# Nanobody variants against a DUF4259 domain protein

## The starting design

The starting design is a nanobody (VHH) that lies across a helical surface and neighbouring loops of a DUF4259 domain-containing protein from Embleya. Every structure here is computed, and every statement about binding comes from prediction rather than measurement.

Target sequence: MGSWGVGPFDNDMATDFVRDLDNSPGSERIVMIERALEASADPSEGFLDHDEAAVAVAAAAIIAASLPGGTPFQVAFEPGSLTGEGLESIPTTVPQLAARALERVIAEDSELDTLWAETNEHEAWRTSVRMLRDSLTEAANEGA

Starting nanobody: EVQLVESGGGLVQAGGSLRLSCVASGIIFNNGFMAWYRQPPGNERDWVATIFGKKTGSADSVKGRFTVSRDNAKNTLYLQMNSLEPEDTATYYCWDQIVGIWGQGTLVTVSS

Modelled complex:
Amino acid sequence: MGSWGVGPFDNDMATDFVRDLDNSPGSERIVMIERALEASADPSEGFLDHDEAAVAVAAAAIIAASLPGGTPFQVAFEPGSLTGEGLESIPTTVPQLAARALERVIAEDSELDTLWAETNEHEAWRTSVRMLRDSLTEAANEGA
Amino acid sequence: EVQLVESGGGLVQAGGSLRLSCVASGIIFNNGFMAWYRQPPGNERDWVATIFGKKTGSADSVKGRFTVSRDNAKNTLYLQMNSLEPEDTATYYCWDQIVGIWGQGTLVTVSS
Repeated sequence: MGSWGVGPFDNDMATDFVRDLDNSPGSERIVMIERALEASADPSEGFLDHDEAAVAVAAAAIIAASLPGGTPFQVAFEPGSLTGEGLESIPTTVPQLAARALERVIAEDSELDTLWAETNEHEAWRTSVRMLRDSLTEAANEGA
Repeated sequence: EVQLVESGGGLVQAGGSLRLSCVASGIIFNNGFMAWYRQPPGNERDWVATIFGKKTGSADSVKGRFTVSRDNAKNTLYLQMNSLEPEDTATYYCWDQIVGIWGQGTLVTVSS
């Protein structure tokens, strides 16, 4: 696992996901994000793979940044920066889906949470995920 | 060029208070994730507190004593540190989690 920090984009899975979005037509980006979130939010497997969890956190962060009051990504210093194309209007169901996805990321059956628990960064990481989840939950309630 | 510059560090007695500032330049100050970290002498960097939008969270070791806040109009992140202990001695760094950059650090020394 190529993680160098606790941030939503501080790992290879997240940066690969952003690259895939940047290389996709704007019209496909929301569907790609929804699929990433659904992979985490669906409890049918009972186990959440750390790769899926990492991508779900990245997807949730992109949604939070794209909502009213959020800040568009400013990664202009890196090639392939996501421009916000295709994310100008977020479907009203997506913030809640993102919040549910993040609940799974820090749940008991999450491989990513277990891996972070073996580090001195677990508290920082879990706090950032909870803050992101709470922001998305608030957005879902306000948009309903 | 994006820069974060910390200030406000210094020597303070145990039980005292200090307020750190981190000024951002080269970016439009936003509601994204920003954090304070600290590096005690001879040790690795430890997380202190994070702000996202108006939400804040802090490490258990500083909870109730340290408060992070942000002033978007001034492109400034703050850390209010109260009830300081010798174990809080460290170089303090601000960090922008989305852009992935660090400041230069400001030294806080807490004497017993």

Residues are numbered sequentially along each chain, without an antibody numbering scheme.

The nanobody's framework residue W47 rests against target residues E123, A124 and T127, and its D60 makes a backbone hydrogen bond to E123, although this brings like charges close. Further along the helix, CDR2 residues T50, F52 and K55 gather around the target's M131. F52 also reaches L132 and S135, while K55 touches D134 and forms a salt bridge with E138.

In CDR1, F33 sits against the target's S128 and L132. The remaining contacts go to a target loop: the nanobody's N30 meets T71, its N31 hydrogen-bonds to the backbone of G69, and I98 in CDR3 leans on F73.

## T50→H

With T50→H, predicted binding suffers badly. The CDR2 threonine sits against the target's M131, whereas the histidine variant yields no reliable pose. A rigid, polar imidazole ring may be hard to accommodate beside that methionine, though there are no new contacts to confirm this. The starting design remains the running best.

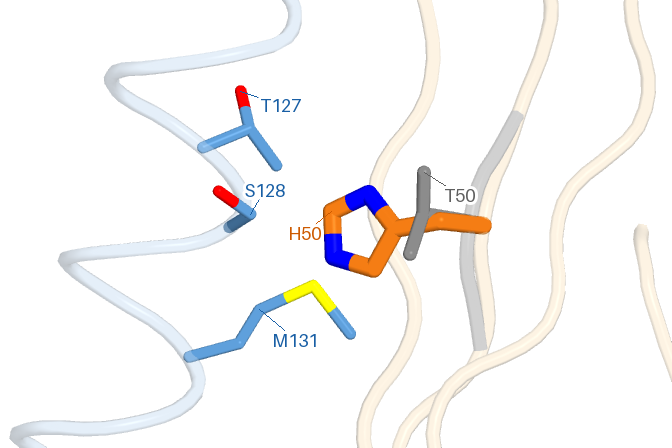
T50→H laid onto the earlier design's pose near T127, S128 and M131, with the old side chain gray, the new one orange and target residues blue. The close-ups each come from a single predicted structure, whose polar contacts are dashed; the text counts only contacts that most of the models share.

## I28→T/T56→I/S58→L

In the I28→T/T56→I/S58→L variant, predicted recognition of the target is about equal to that of the running best. Position 28 in CDR1 has no lasting contact in either form. In CDR2, position 56 only grazes the target's M131 and position 58 its E123, before and after, so the larger hydrophobic side chains seem to find little to cover. Framework hydrogen bonds appear from Y37 to the target's E121 and from the R45 backbone to its N120, without a clear benefit. The mutations are not kept.

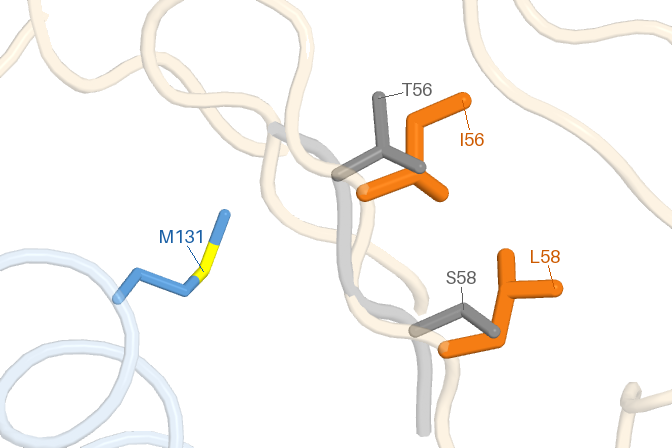
T56→I and S58→L, shown with the target's M131.

## T50→S/S58→V

The binder with T50→S/S58→V is expected to bind less avidly than the running best. Serine lacks threonine's methyl group, and position 50 now only brushes the target's M131. Position 58 stays at the fringe of E123. The nanobody's N30 also loses T71, and F52 loses S135. Thinner packing at 50 is the likelier cause, but the two mutations are not separated, and both are dropped.

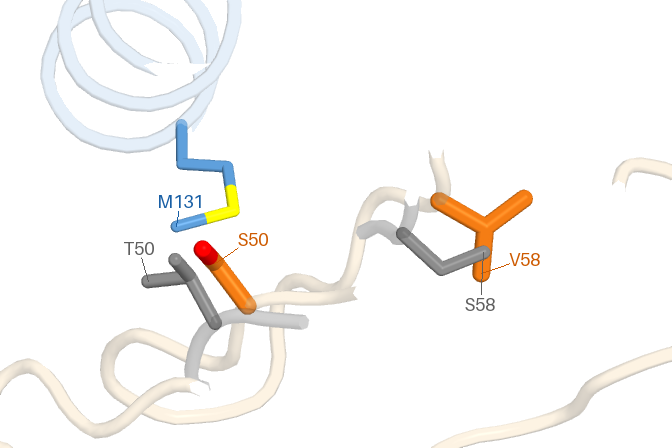
T50→S and S58→V, shown with the target's M131.

## N31→G/G32→D/G57→R

Incorporating N31→G/G32→D/G57→R is predicted to reduce affinity sharply, and no dependable pose emerges. The CDR1 asparagine that bonds to the backbone of the target's G69 is removed. G32, which has no stable contact, and G57 in CDR2, which skims the target's T127 and M131, both acquire charged side chains. Replacing glycines can strain a backbone or crowd a close approach, but the loss cannot be assigned to any one mutation. None is retained.

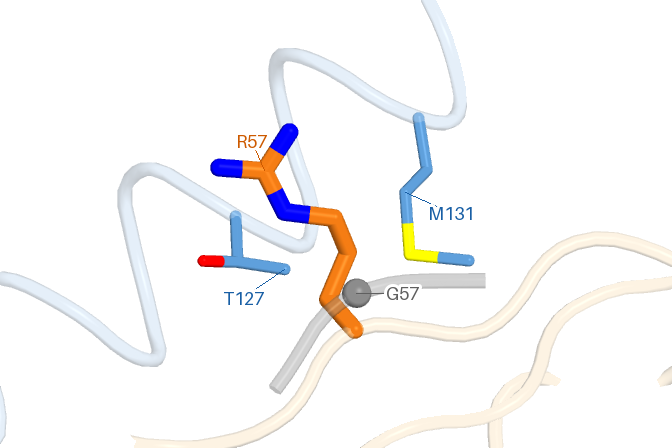
G57→R, shown with the target's T127 and M131.

## I28→L/F33→S

In the presence of I28→L/F33→S, modelled binding appears greatly diminished. Position 28 again makes no lasting contact. F33 covers the target's S128 and L132, and the small, polar serine holds on to neither. The N30 contact with T71 and the F52 contact with S135 also go, although I98 picks up the target's Q74. Losing the aromatic ring probably accounts for the drop, and the variant is set aside.

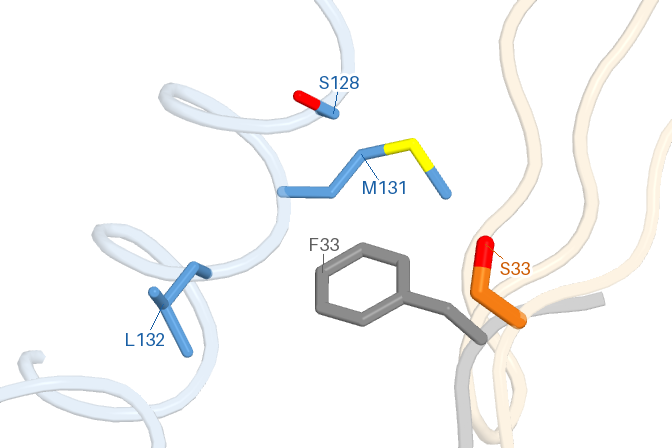
F33→S, shown with the target's S128, M131 and L132.

## K55→V

With K55→V, predicted binding suffers. The lysine lies along the target's M131 and D134 and pairs its charge with E138, while valine keeps only M131. This single mutation suggests that position 55 needs reach toward the acidic end of the helix, which a short hydrocarbon branch cannot supply. Lysine stays.

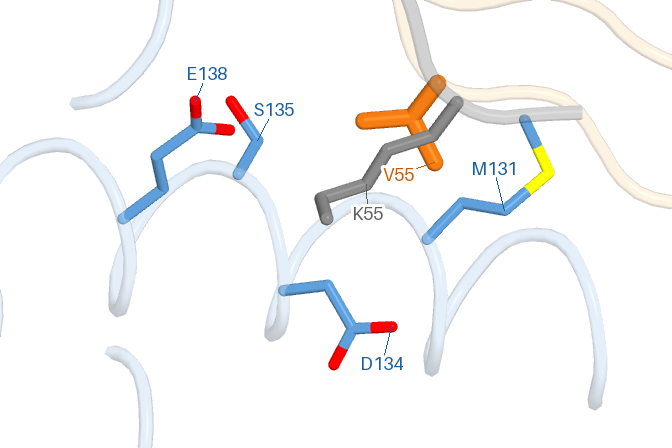
K55→V, shown with the target's M131, D134, S135 and E138.

## K55→Y

In the K55→Y variant, predicted recognition of the target is improved over the running best. Tyrosine preserves lysine's contacts with the target's M131 and D134 and adds S135. It hydrogen-bonds to the D134 backbone and to E138, replacing the salt bridge. The neighbouring K54 now forms its own salt bridge with E138, and framework Y37 bonds to the target's E121.

A broad ring with a polar tip seems to suit this surface, where a methionine adjoins acidic residues. This variant becomes the running best.

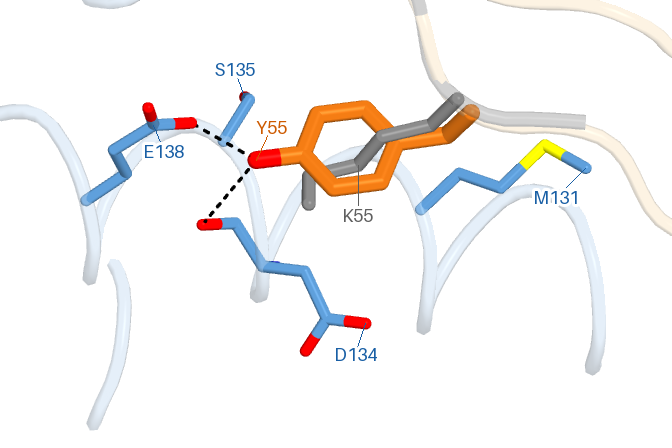
K55→Y, shown with the target's M131, D134, S135 and E138.

## N31→D/M34→K/T50→L

The binder with N31→D/M34→K/T50→L is expected to bind more avidly than the running best. Leucine extends position 50 from the target's M131 alone to T127 and S128 as well. Position 31, which in the running best makes a backbone hydrogen bond to the target's T71, now simply rests against it. Position 34 in CDR1 has no persistent contact either way. Elsewhere, F52 gains the target's F73 and the R45 backbone bonds to its N120.

Fuller nonpolar packing at 50 is a plausible explanation, although this variant does not isolate it. All three mutations are carried forward.

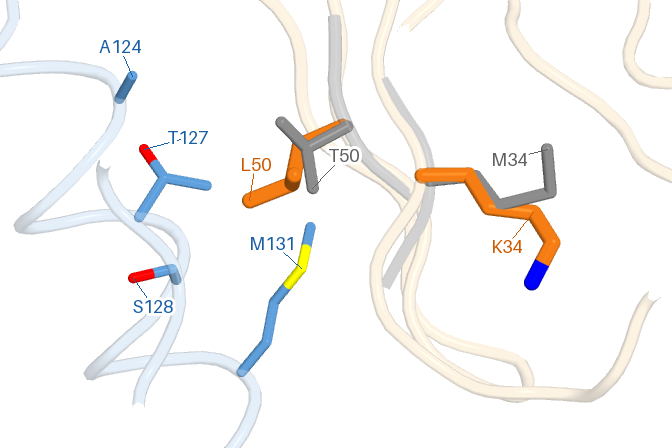
T50→L and M34→K, shown with the target's A124, T127, S128 and M131.

## F33→V/Y55→D

Incorporating F33→V/Y55→D is predicted to reduce affinity steeply, leaving no trustworthy pose. In the running best, F33 spans the target's P8, F73, S128 and M131, tying loops to helix, and valine is probably too small to do so. Aspartate at 55 removes the ring and its hydrogen bonds and would put negative charge near the target's D134 and E138. Either change could be responsible, and neither is kept.

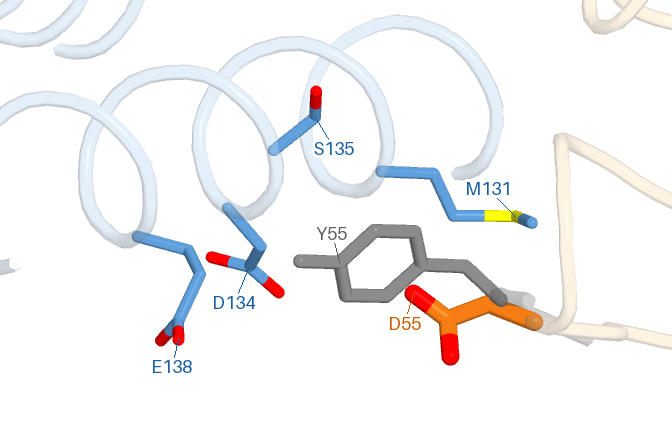
Y55→D, shown with the target's M131, D134, S135 and E138.

## D31→Y/I98→S

In the presence of D31→Y/I98→S, modelled binding appears essentially unaffected. Position 31 moves from the target's T71 to P72, F73 and Q74, while serine at 98 only skims the Q74 that isoleucine lies against. The nanobody's G32 gains a backbone-to-backbone hydrogen bond with P72, and W95 meets the target's V6, but Q97 loses F73. Gains and losses along this loop may cancel. The running best is unchanged.

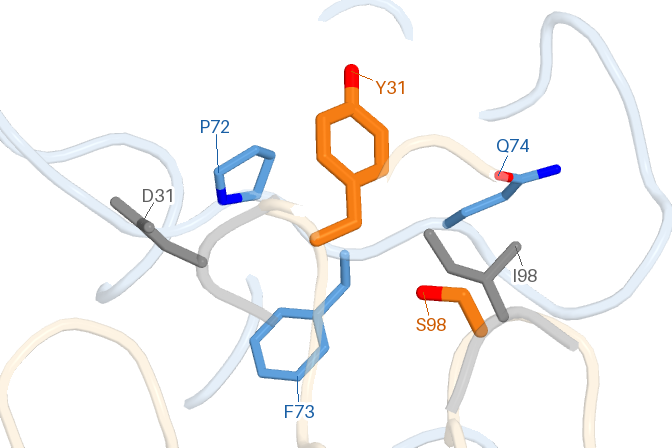
D31→Y and I98→S near the target's P72, F73 and Q74, with the old binder laid onto the new pose.

## I28→T/I98→D

With I28→T/I98→D, predicted binding improves. Aspartate keeps isoleucine's contact with the target's Q74 and adds a hydrogen bond to its backbone, and W95 settles against the target's V6. A carboxylate is a good partner for an exposed backbone amide in a loop. Position 28 still has no regular contact, so D98 is the likelier contributor, though it is not tested alone. Both mutations join the running best.

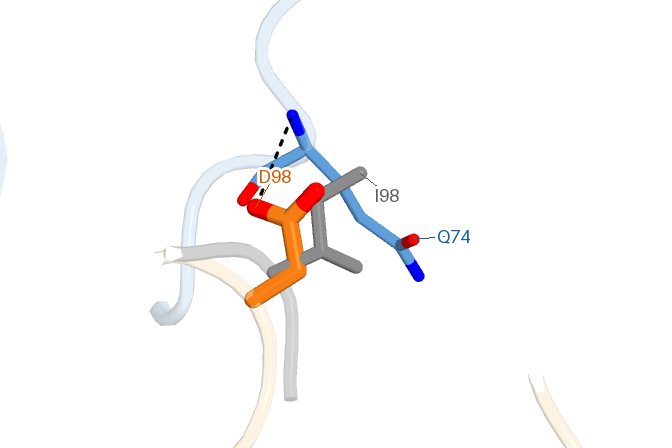
I98→D, shown with the target's Q74.

## L50→Q

In the L50→Q variant, predicted recognition of the target is far poorer than in the running best. Glutamine retains the target's M131 but lets go of T127 and S128. In the framework, Y37 stops packing against the target's E121 and R45 loses its bond to N120. Glutamine is close to leucine in size, so its polar amide is the probable problem, in line with the histidine result. Leucine stays.

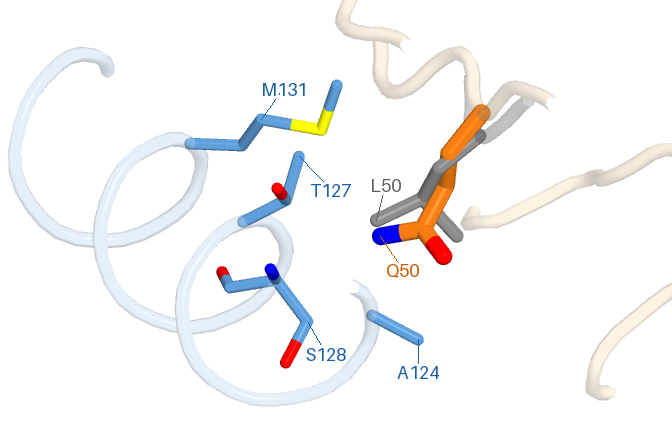
L50→Q, shown with the target's A124, T127, S128 and M131.

## D31→N/L50→T/Y55→K

The binder with D31→N/L50→T/Y55→K, which restores three starting residues, is expected to bind less avidly than the running best. N31 regains its backbone bond to the target's T71, but T50 reaches only M131. K55 covers M131, D134 and S135 and pairs with E138, without tyrosine's bond to the D134 backbone. The K54 salt bridge disappears, as does the packing of Y37 on E121 and W95 on V6. This supports the earlier substitutions as a group, and the reversions are discarded.

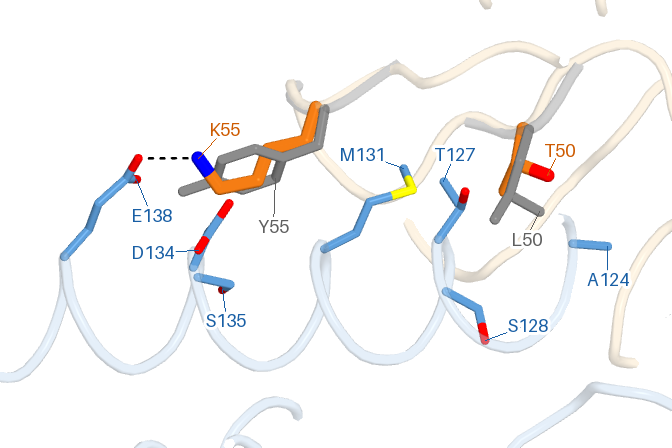
Y55→K and L50→T, shown with the target's A124, T127, S128, M131, D134, S135 and E138.

## K54→R

Incorporating K54→R is predicted to leave affinity about the same. Both side chains form a salt bridge from CDR2 to the target's E138, so either positive group seems adequate. Lysine is retained.

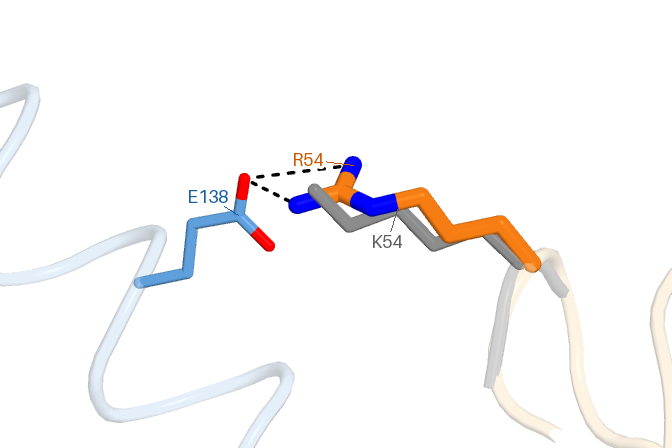
K54→R, shown with the target's E138.

## Y55→T/A59→H

In the presence of Y55→T/A59→H, modelled binding appears severely diminished. Threonine touches only the target's M131, giving up D134, S135 and the hydrogen bonds of tyrosine. A59 in CDR2 grazes the target's E123, whereas histidine finds no steady partner. The K54 salt bridge to E138 and the D60 backbone bond to E123 are also lost. The shortened reach at 55 echoes the valine variant, but H59 may add to the damage. Neither mutation is kept.

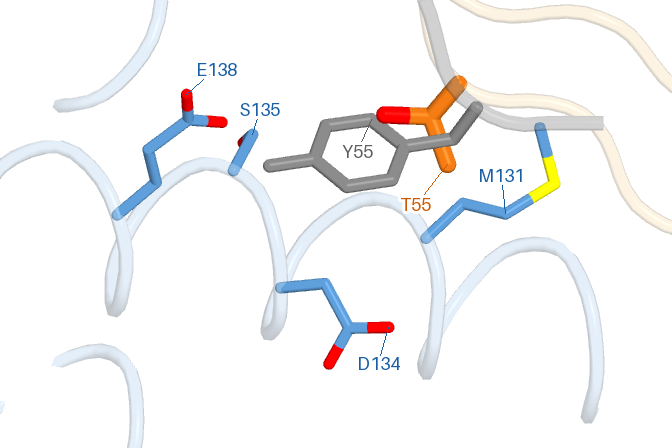
Y55→T, shown with the target's M131, D134, S135 and E138.

## The final design

The best design overall carries I28→T/N31→D/M34→K/T50→L/K55→Y/I98→D. It is predicted to bind far better than the start, and its interface is modelled with confidence.

Final nanobody: EVQLVESGGGLVQAGGSLRLSCVASGITFNDGFKAWYRQPPGNERDWVALIFGKYTGSADSVKGRFTVSRDNAKNTLYLQMNSLEPEDTATYYCWDQDVGIWGQGTLVTVSS

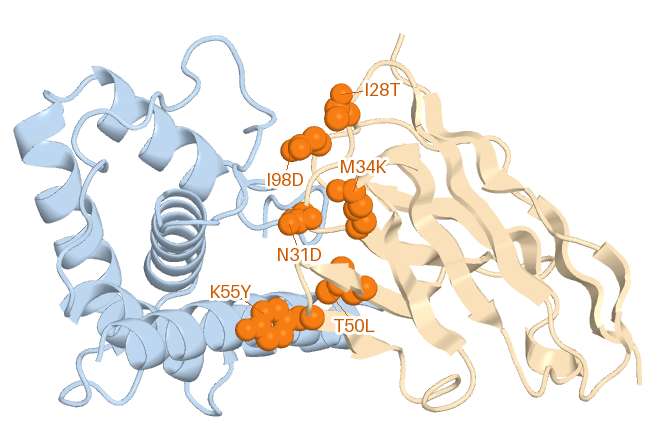
The final complex, with the target pale blue, the binder pale orange and side chains that differ from the start as orange spheres.

## What this target wants

The predictions favor a hydrophobic cluster around the target's M131, made of the nanobody's F33, L50 and F52. The rings at 33 and 52 also reach the target's F73. Position 50 does best in designs with leucine and tolerates threonine. Position 55 needs a long side chain with a polar tip, with tyrosine preferred over lysine, and beside it either lysine or arginine at 54 can pair with the target's E138.

At the edges, the favored design places D98 against the backbone of the target's Q74, with N30 and D31 on T71, Q97 on F73 and W95 on V6. Framework residues Y37, E44, R45, W47 and D60 hold the target's stretch from N120 to T127, though none is tested by mutation.

The predictions argue against histidine or glutamine at 50 and short side chains at 55. Less directly, they disfavor serine at 50, a smaller residue at 33 and negative charge facing the target's D134 and E138. Added hydrophobic bulk at 56 and 58 brings no predicted gain.